Q: The target is a B30.2/SPRY domain-containing protein from Clupeocephala.

Target sequence: RMSDGSQLLYVCELELDTNTVNRLLKLSDNNRKVTYVKEELQSYPDHPDRFKNYPQLLCRTGLTGRCYWEVEWRGDISVSVSYRGIRRRGDSDECLFGFNDQSWRLSCSDRGYSVWHNDVRTKISSSSSSSVSNRVAVYVDYPAGSLSFYRVSSDTLIHLHTFNTTFTEPLYPGFTIRLPVSLCHLSV

Starting minibinder: MTEEKRRLIEEYKKELVKVMKEFADVAEKLDPEAAEMFRREREEAEKQPVSKLLALVEKTSNMFAPEELYPYLERMLEILDKIAELM

In silico complex, binder last:
């Protein structure tokens, strides 16, 4: 059912929350592209919502319905959802997407995919001959308590993982961008 | 799975711990408090299922690191992948 394309009825337009962006991350392309830039710390103003230690950011709007979005990526990145109250300062598990009970994470790299929640990792095995693509998709069905990740190959959704839980707070899309040549680009 | 996979995981775990110790020695020259915290986290993770060492590697790789630490992080991530494929 989730791989039959009905998710596309719920495409959401996401907006990055510039008050949350870590100073290692550069925004470009009308705030739709995020790049890790180690040589040039960004001069974003101090803000209590800004991630201070991890190269992460959130989107502005909390989700409580059905929402689908796609991310074009390169390098080593994560696409996540999180409750708003995730900690912003420190180098503890409570600040890193997927390493606490506040957040759910899909890690993407040329080595493949893994999901994380509450400090528990699941490596995603693929049966296709080409198991990594440069685009992933996320589908949240908040009322049903499901969060699904896909890779997108030739406009086909290939299911990676579904979390089933009861969400108790609005979910904010988020990203982690690691290594200097990594980037994420929000698409449609 | 079995005894051979378990033996291979233990061999990779030993190599991972070795690289993590080398990482901490270099990190100490840059930030002694962070290096000590990492050593304590590694020691505690060694007492747990190997997945805890892998989580520590992933967490550490998401932090800012000076260029001197990159070779160690890359090696740790390579070993993480080898262990994860056996699990």

A: All structures and binding effects here are computed predictions, not measurements.

Q: Binder A55 rests against target W116, while binder Y70 grazes target K38 and P180. Does A55I/Y70M improve complementarity at the interface?

A: No, predicted binding is about unchanged. I55 adds target F99 and D119, and M70 meets target L179, apparently without net benefit. The parent sequence changes only when a variant ranks higher.

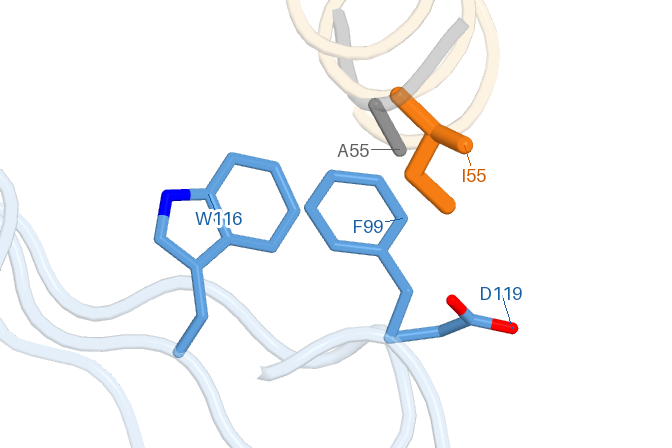
A55I, with the old side chain gray, the new one orange, and target F99, W116 and D119 blue. Throughout, dashed lines are the polar contacts of just the one model drawn; some don't hold up in repeat predictions, and the text doesn't count them.

Q: Binder loop residue M63 touches target Y54, and binder A84 brushes target R121. Does M63I/A84L hold on more tightly?

A: Seemingly not; its predicted grip stays similar. I63 keeps Y54 and L84 finds no lasting partner, so little seems gained.

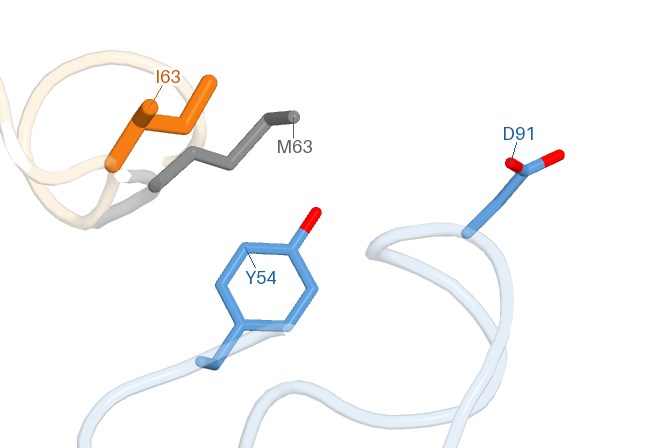
M63I beside target Y54 and D91.

Q: In binder helix 3, K59 forms a salt bridge with target D93, and N62 hydrogen-bonds to target R105. Would K59F/N62Y hurt binding?

A: Yes, it's predicted to hurt. No reliable pose emerges, but trading those polar contacts for bulky rings is a plausible cause.

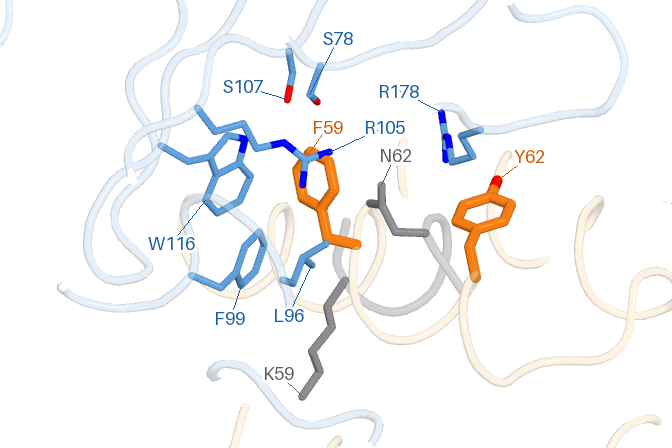
K59F/N62Y laid onto the parent's pose, near target L96, F99 and R105.

Q: Binder E58 lies against target F99 and W116 and pairs with R105. Binder L77 skims target R111 and R178. Does E58W/L77Y improve the fit?

A: No, predicted binding worsens greatly, and the pose is uncertain. Losing the acid opposite R105 may matter, as may the added bulk.

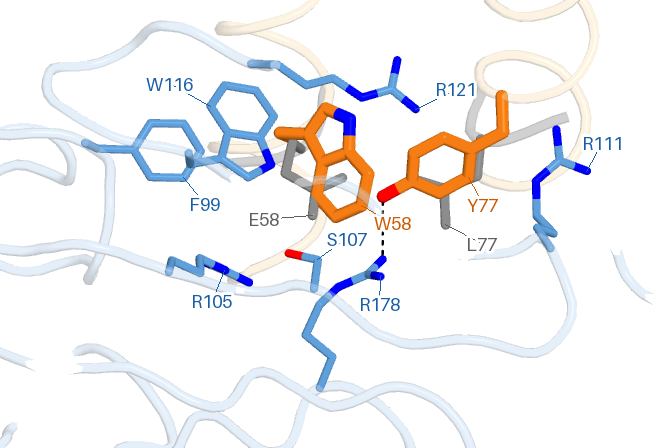
E58W/L77Y among target F99, R105, R111, W116 and R178.

Q: Binder K59 touches target Y54, L96 and F99 besides D93, and binder M63 shares Y54. Does K59R/M63L grip more tightly?

A: Seemingly yes, in the prediction, and it becomes the parent sequence. R59 hydrogen-bonds to the backbone of target D91, which L63 also reaches while keeping Y54. A closer fit to that target loop may help.

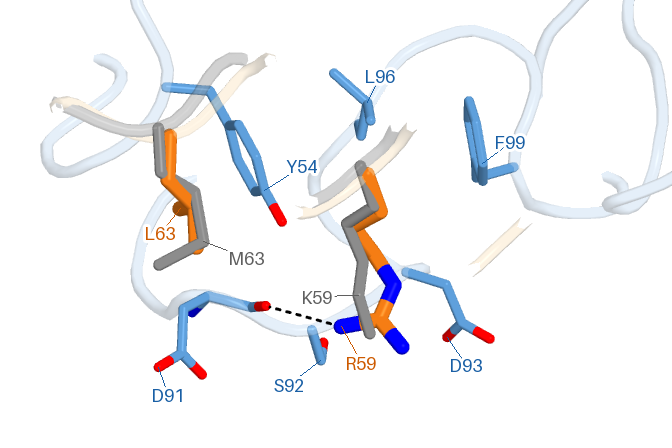
K59R/M63L with target Y54, D91, D93 and F99.

Q: Binder A55 and E58 both lean on target W116. Would A55W/E58M hurt how the binder sticks?

A: Yes, it's predicted to hurt badly. With no dependable pose, crowding at 55 and the lost charge at 58 are only possible explanations.

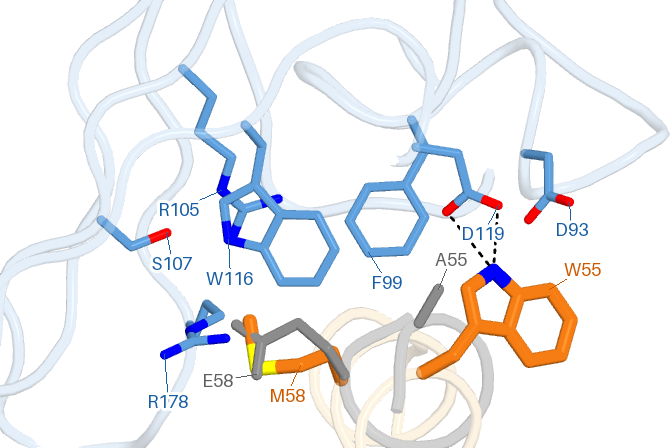
A55W/E58M near target F99, R105 and W116.

Q: Binder R59 engages target D91, D93, L96 and F99, while binder L77 just reaches target R111. Does R59Y/L77A improve complementarity?

A: No, predicted binding is far worse. The binder cannot be placed reliably, perhaps because tyrosine offers the acidic target loop no positive charge.

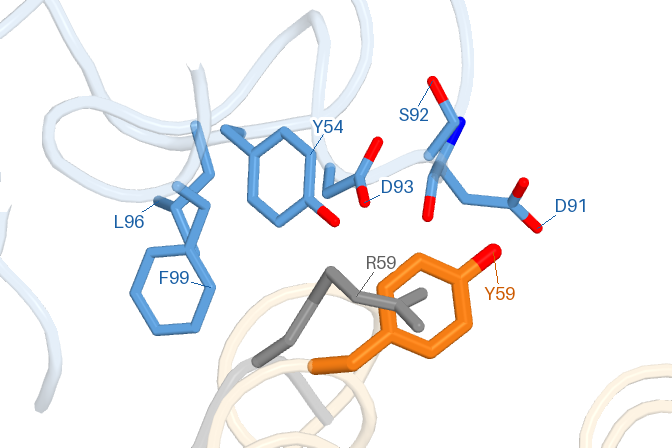
R59Y laid onto the parent's pose, near target D91, D93 and F99.

Q: Binder A55 touches target W116, and binder E67 pairs with target K38. Does A55R/E67K hold on more tightly?

A: Seemingly not; its modelled grip loosens sharply. R55 bridges to target D93 and D119, but binder K52 loses D119 and the K38 pair disappears. The new salt bridges apparently fail to repay the old.

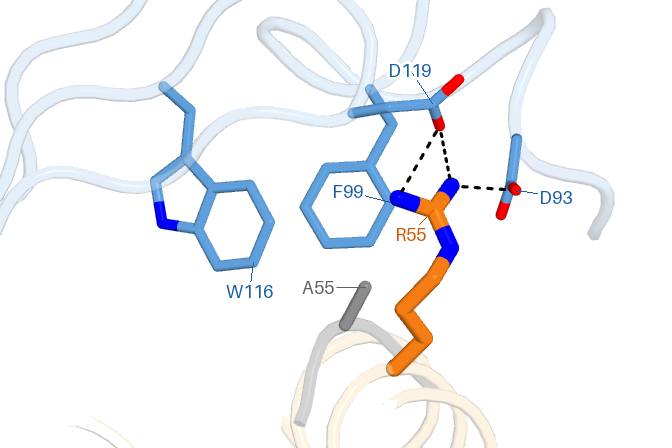
A55R beside target D93, F99, W116 and D119.

Q: Binder L63 contacts target Y54 and D91, and binder D81 pairs with target R121 and K123. Would L63H/D81E hurt?

A: Yes, it's predicted to hurt. Both positions keep their partners, and although binder N62 loses target R178, the contacts give no clear explanation.

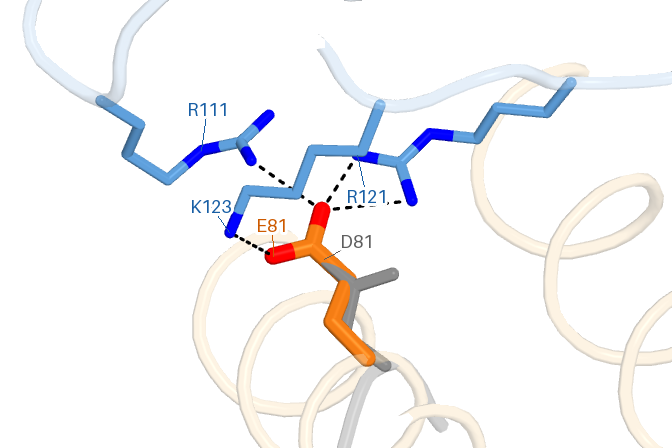
D81E with target R111, R121 and K123.

Q: Binder L54 lies against target R121, while binder L80 has no stable target contact. Does L54I/L80S improve the fit?

A: Yes, predicted binding improves, making this the parent sequence. I54 eases off R121, S80 gains a backbone hydrogen bond with it, and binder R59 pairs with target D93. Together, the substitutions may accommodate R121 better.

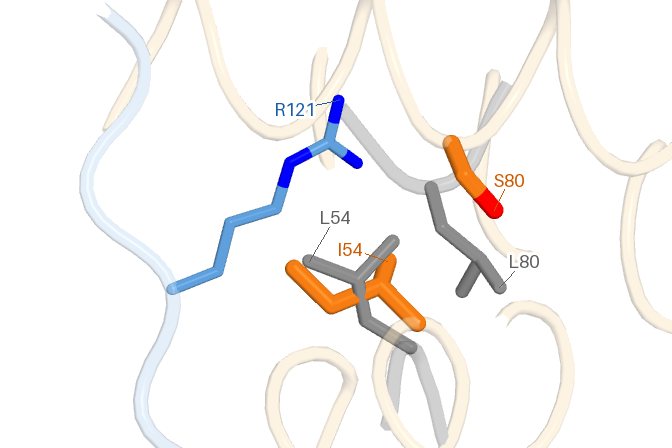
L54I/L80S around target R121.

Q: Binder S61 meets target R178, and binder F64 covers target L24. Does S61M/F64A grip more tightly?

A: Seemingly not; its predicted grip is much looser. M61 adds target L179, but A64 only grazes target L24 and Y36, and binder E67 loses target K38. Removing the ring probably sacrifices useful hydrophobic packing.

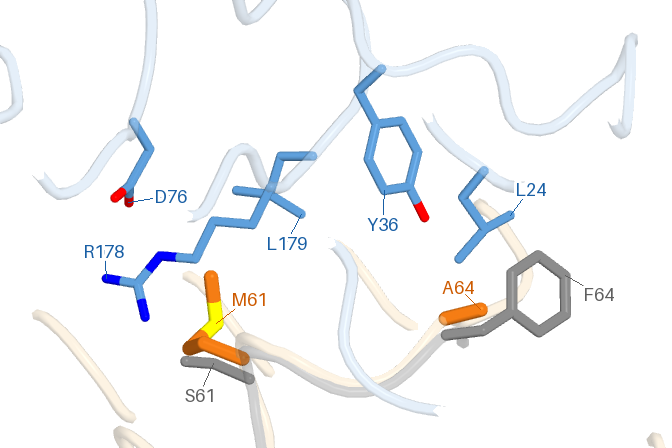
S61M/F64A with target L24, Y36, R178 and L179.

Q: Binder R59 now pairs with target D93, and binder L63 touches target Y54 and D91. Would reverting them with R59K/L63M hurt?

A: No, the prediction shows no real effect. K59 keeps the salt bridge and M63 keeps Y54. The earlier advantage of R59 and L63 may depend on the surrounding sequence, though both stay.

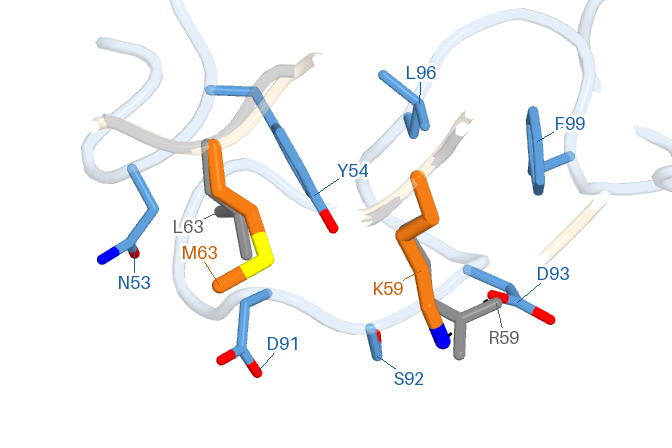
R59K/L63M near target Y54, D91, D93 and L96.

Q: Binder A55 lightly contacts target F99, W116 and D119, and binder F64 still covers target L24. Does A55L/F64A improve complementarity?

A: No, predicted binding worsens. L55 settles against W116 and D119, while A64 scarcely reaches L24. Two poor trials share F64A, which suggests the ring matters, although neither isolates it.

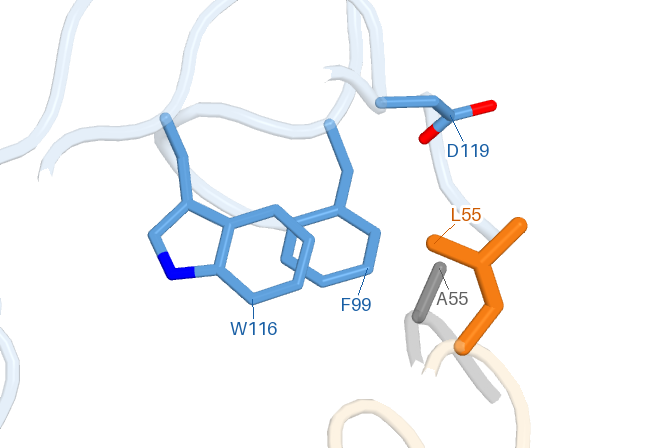
A55L beside target F99, W116 and D119.

Q: Binder E58 and R59 pair with target R105 and D93, respectively. Does E58R/R59M hold on more tightly?

A: Seemingly not; its computed grip weakens greatly, leaving no trustworthy pose. Arginine would probably repel R105, and methionine cannot form a salt bridge.

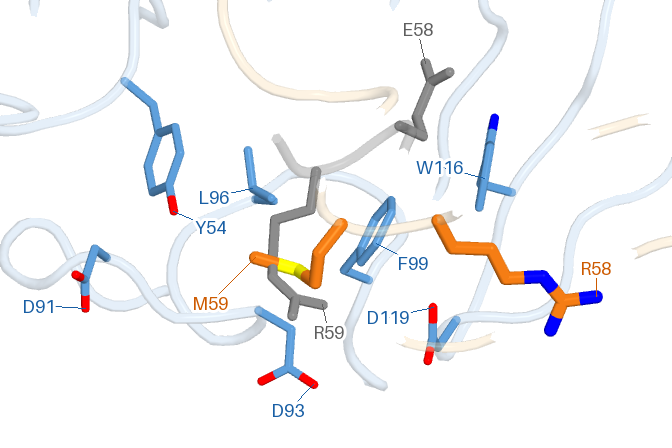
E58R/R59M among target D91, D93, F99 and W116.

Q: M37 in binder helix 2 brushes target D91, and L77 in binder helix 4 rests on target R178. Would M37K/L77D hurt?

A: No, it's actually predicted to help, and it becomes the parent sequence. K37 forms a salt bridge with D91, and D77 with R178. Opposite charges likely suit these partners better than hydrophobic groups, though either substitution could dominate.

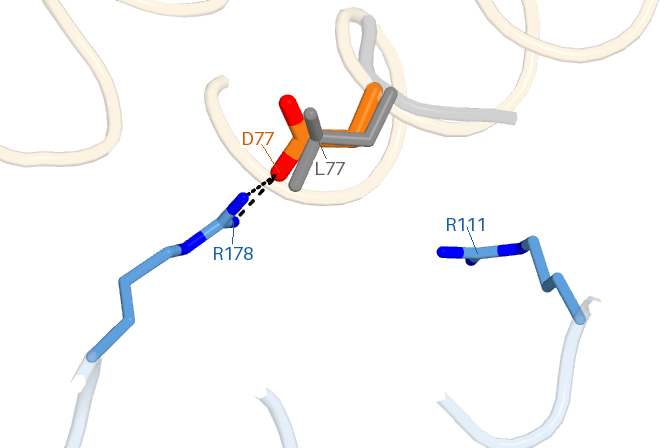
L77D beside target R111 and R178.

Q: Binder L63 now touches target N53, Y54 and D91, while binder S80 skims target R121. Does L63V/S80E improve the fit?

A: No, predicted binding falls steeply. E80 pairs with R121, but V63 keeps only Y54, and binder F64 loses target L24. Poorer loop packing may be responsible, or position 80 may need to stay small.

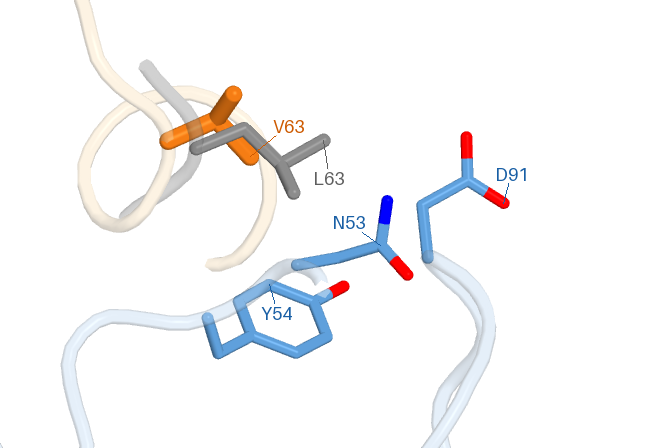
L63V near target N53, Y54 and D91.

Q: Binder L63 has those same partners, and binder E85 lies against target K123. Does L63I/E85K grip more tightly?

A: Seemingly not; its predicted grip is far weaker. I63 retains only Y54, and K85 has no persistent contact. Isoleucine was tolerated at 63 in an earlier trial, so repulsion between K85 and K123 may contribute.

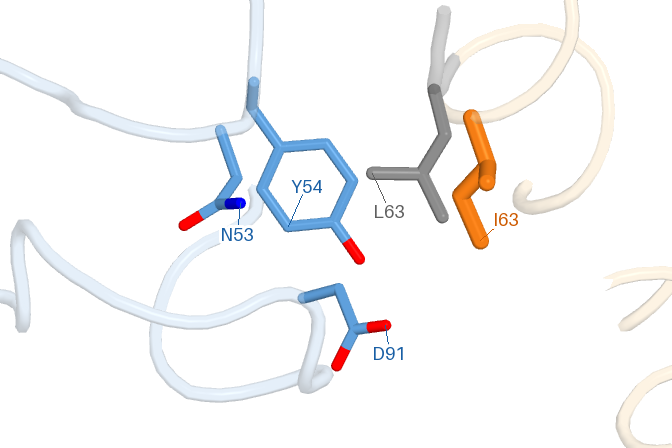
L63I near target N53, Y54 and D91.

Q: Which design ranks highest overall?

A: The one carrying M37K/L54I/K59R/M63L/L77D/L80S. It is predicted to bind far better than the start, with a confidently modelled interface.

Its sequence: MTEEKRRLIEEYKKELVKVMKEFADVAEKLDPEAAEKFRREREEAEKQPVSKLIALVERTSNLFAPEELYPYLERMDEISDKIAELM

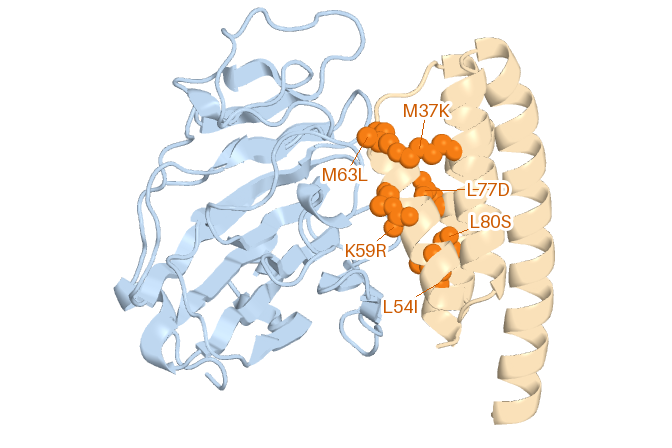
The final complex, with the target pale blue, the binder pale orange and side chains that differ from the start as orange spheres.

Q: What does this target want from a binder?

A: The predictions favor a helix 3 that matches the charges around target F99 and W116. That means an acid at binder 58 and asparagine at 62 for target R105, arginine or lysine at 59 for target D93, and lysine at 52 for target D119. Alanine suffices at 55. In the binder's following loop, they favor leucine or methionine at 63 against target Y54, and phenylalanine at 64 against target L24.

Around this core, they favor lysine at binder 37 for target D91, and acids at binder 67, 77, 81 and 85 facing target K38, R178, R121 and K123. Binder I54 and S80 together suit the region by R121.

They disfavor removing the charges at 58 and 59, trimming 64, putting tryptophan or arginine at 55, and reversing the charge at 67 or 85. Because the substitutions come in pairs, each single-position preference remains an inference.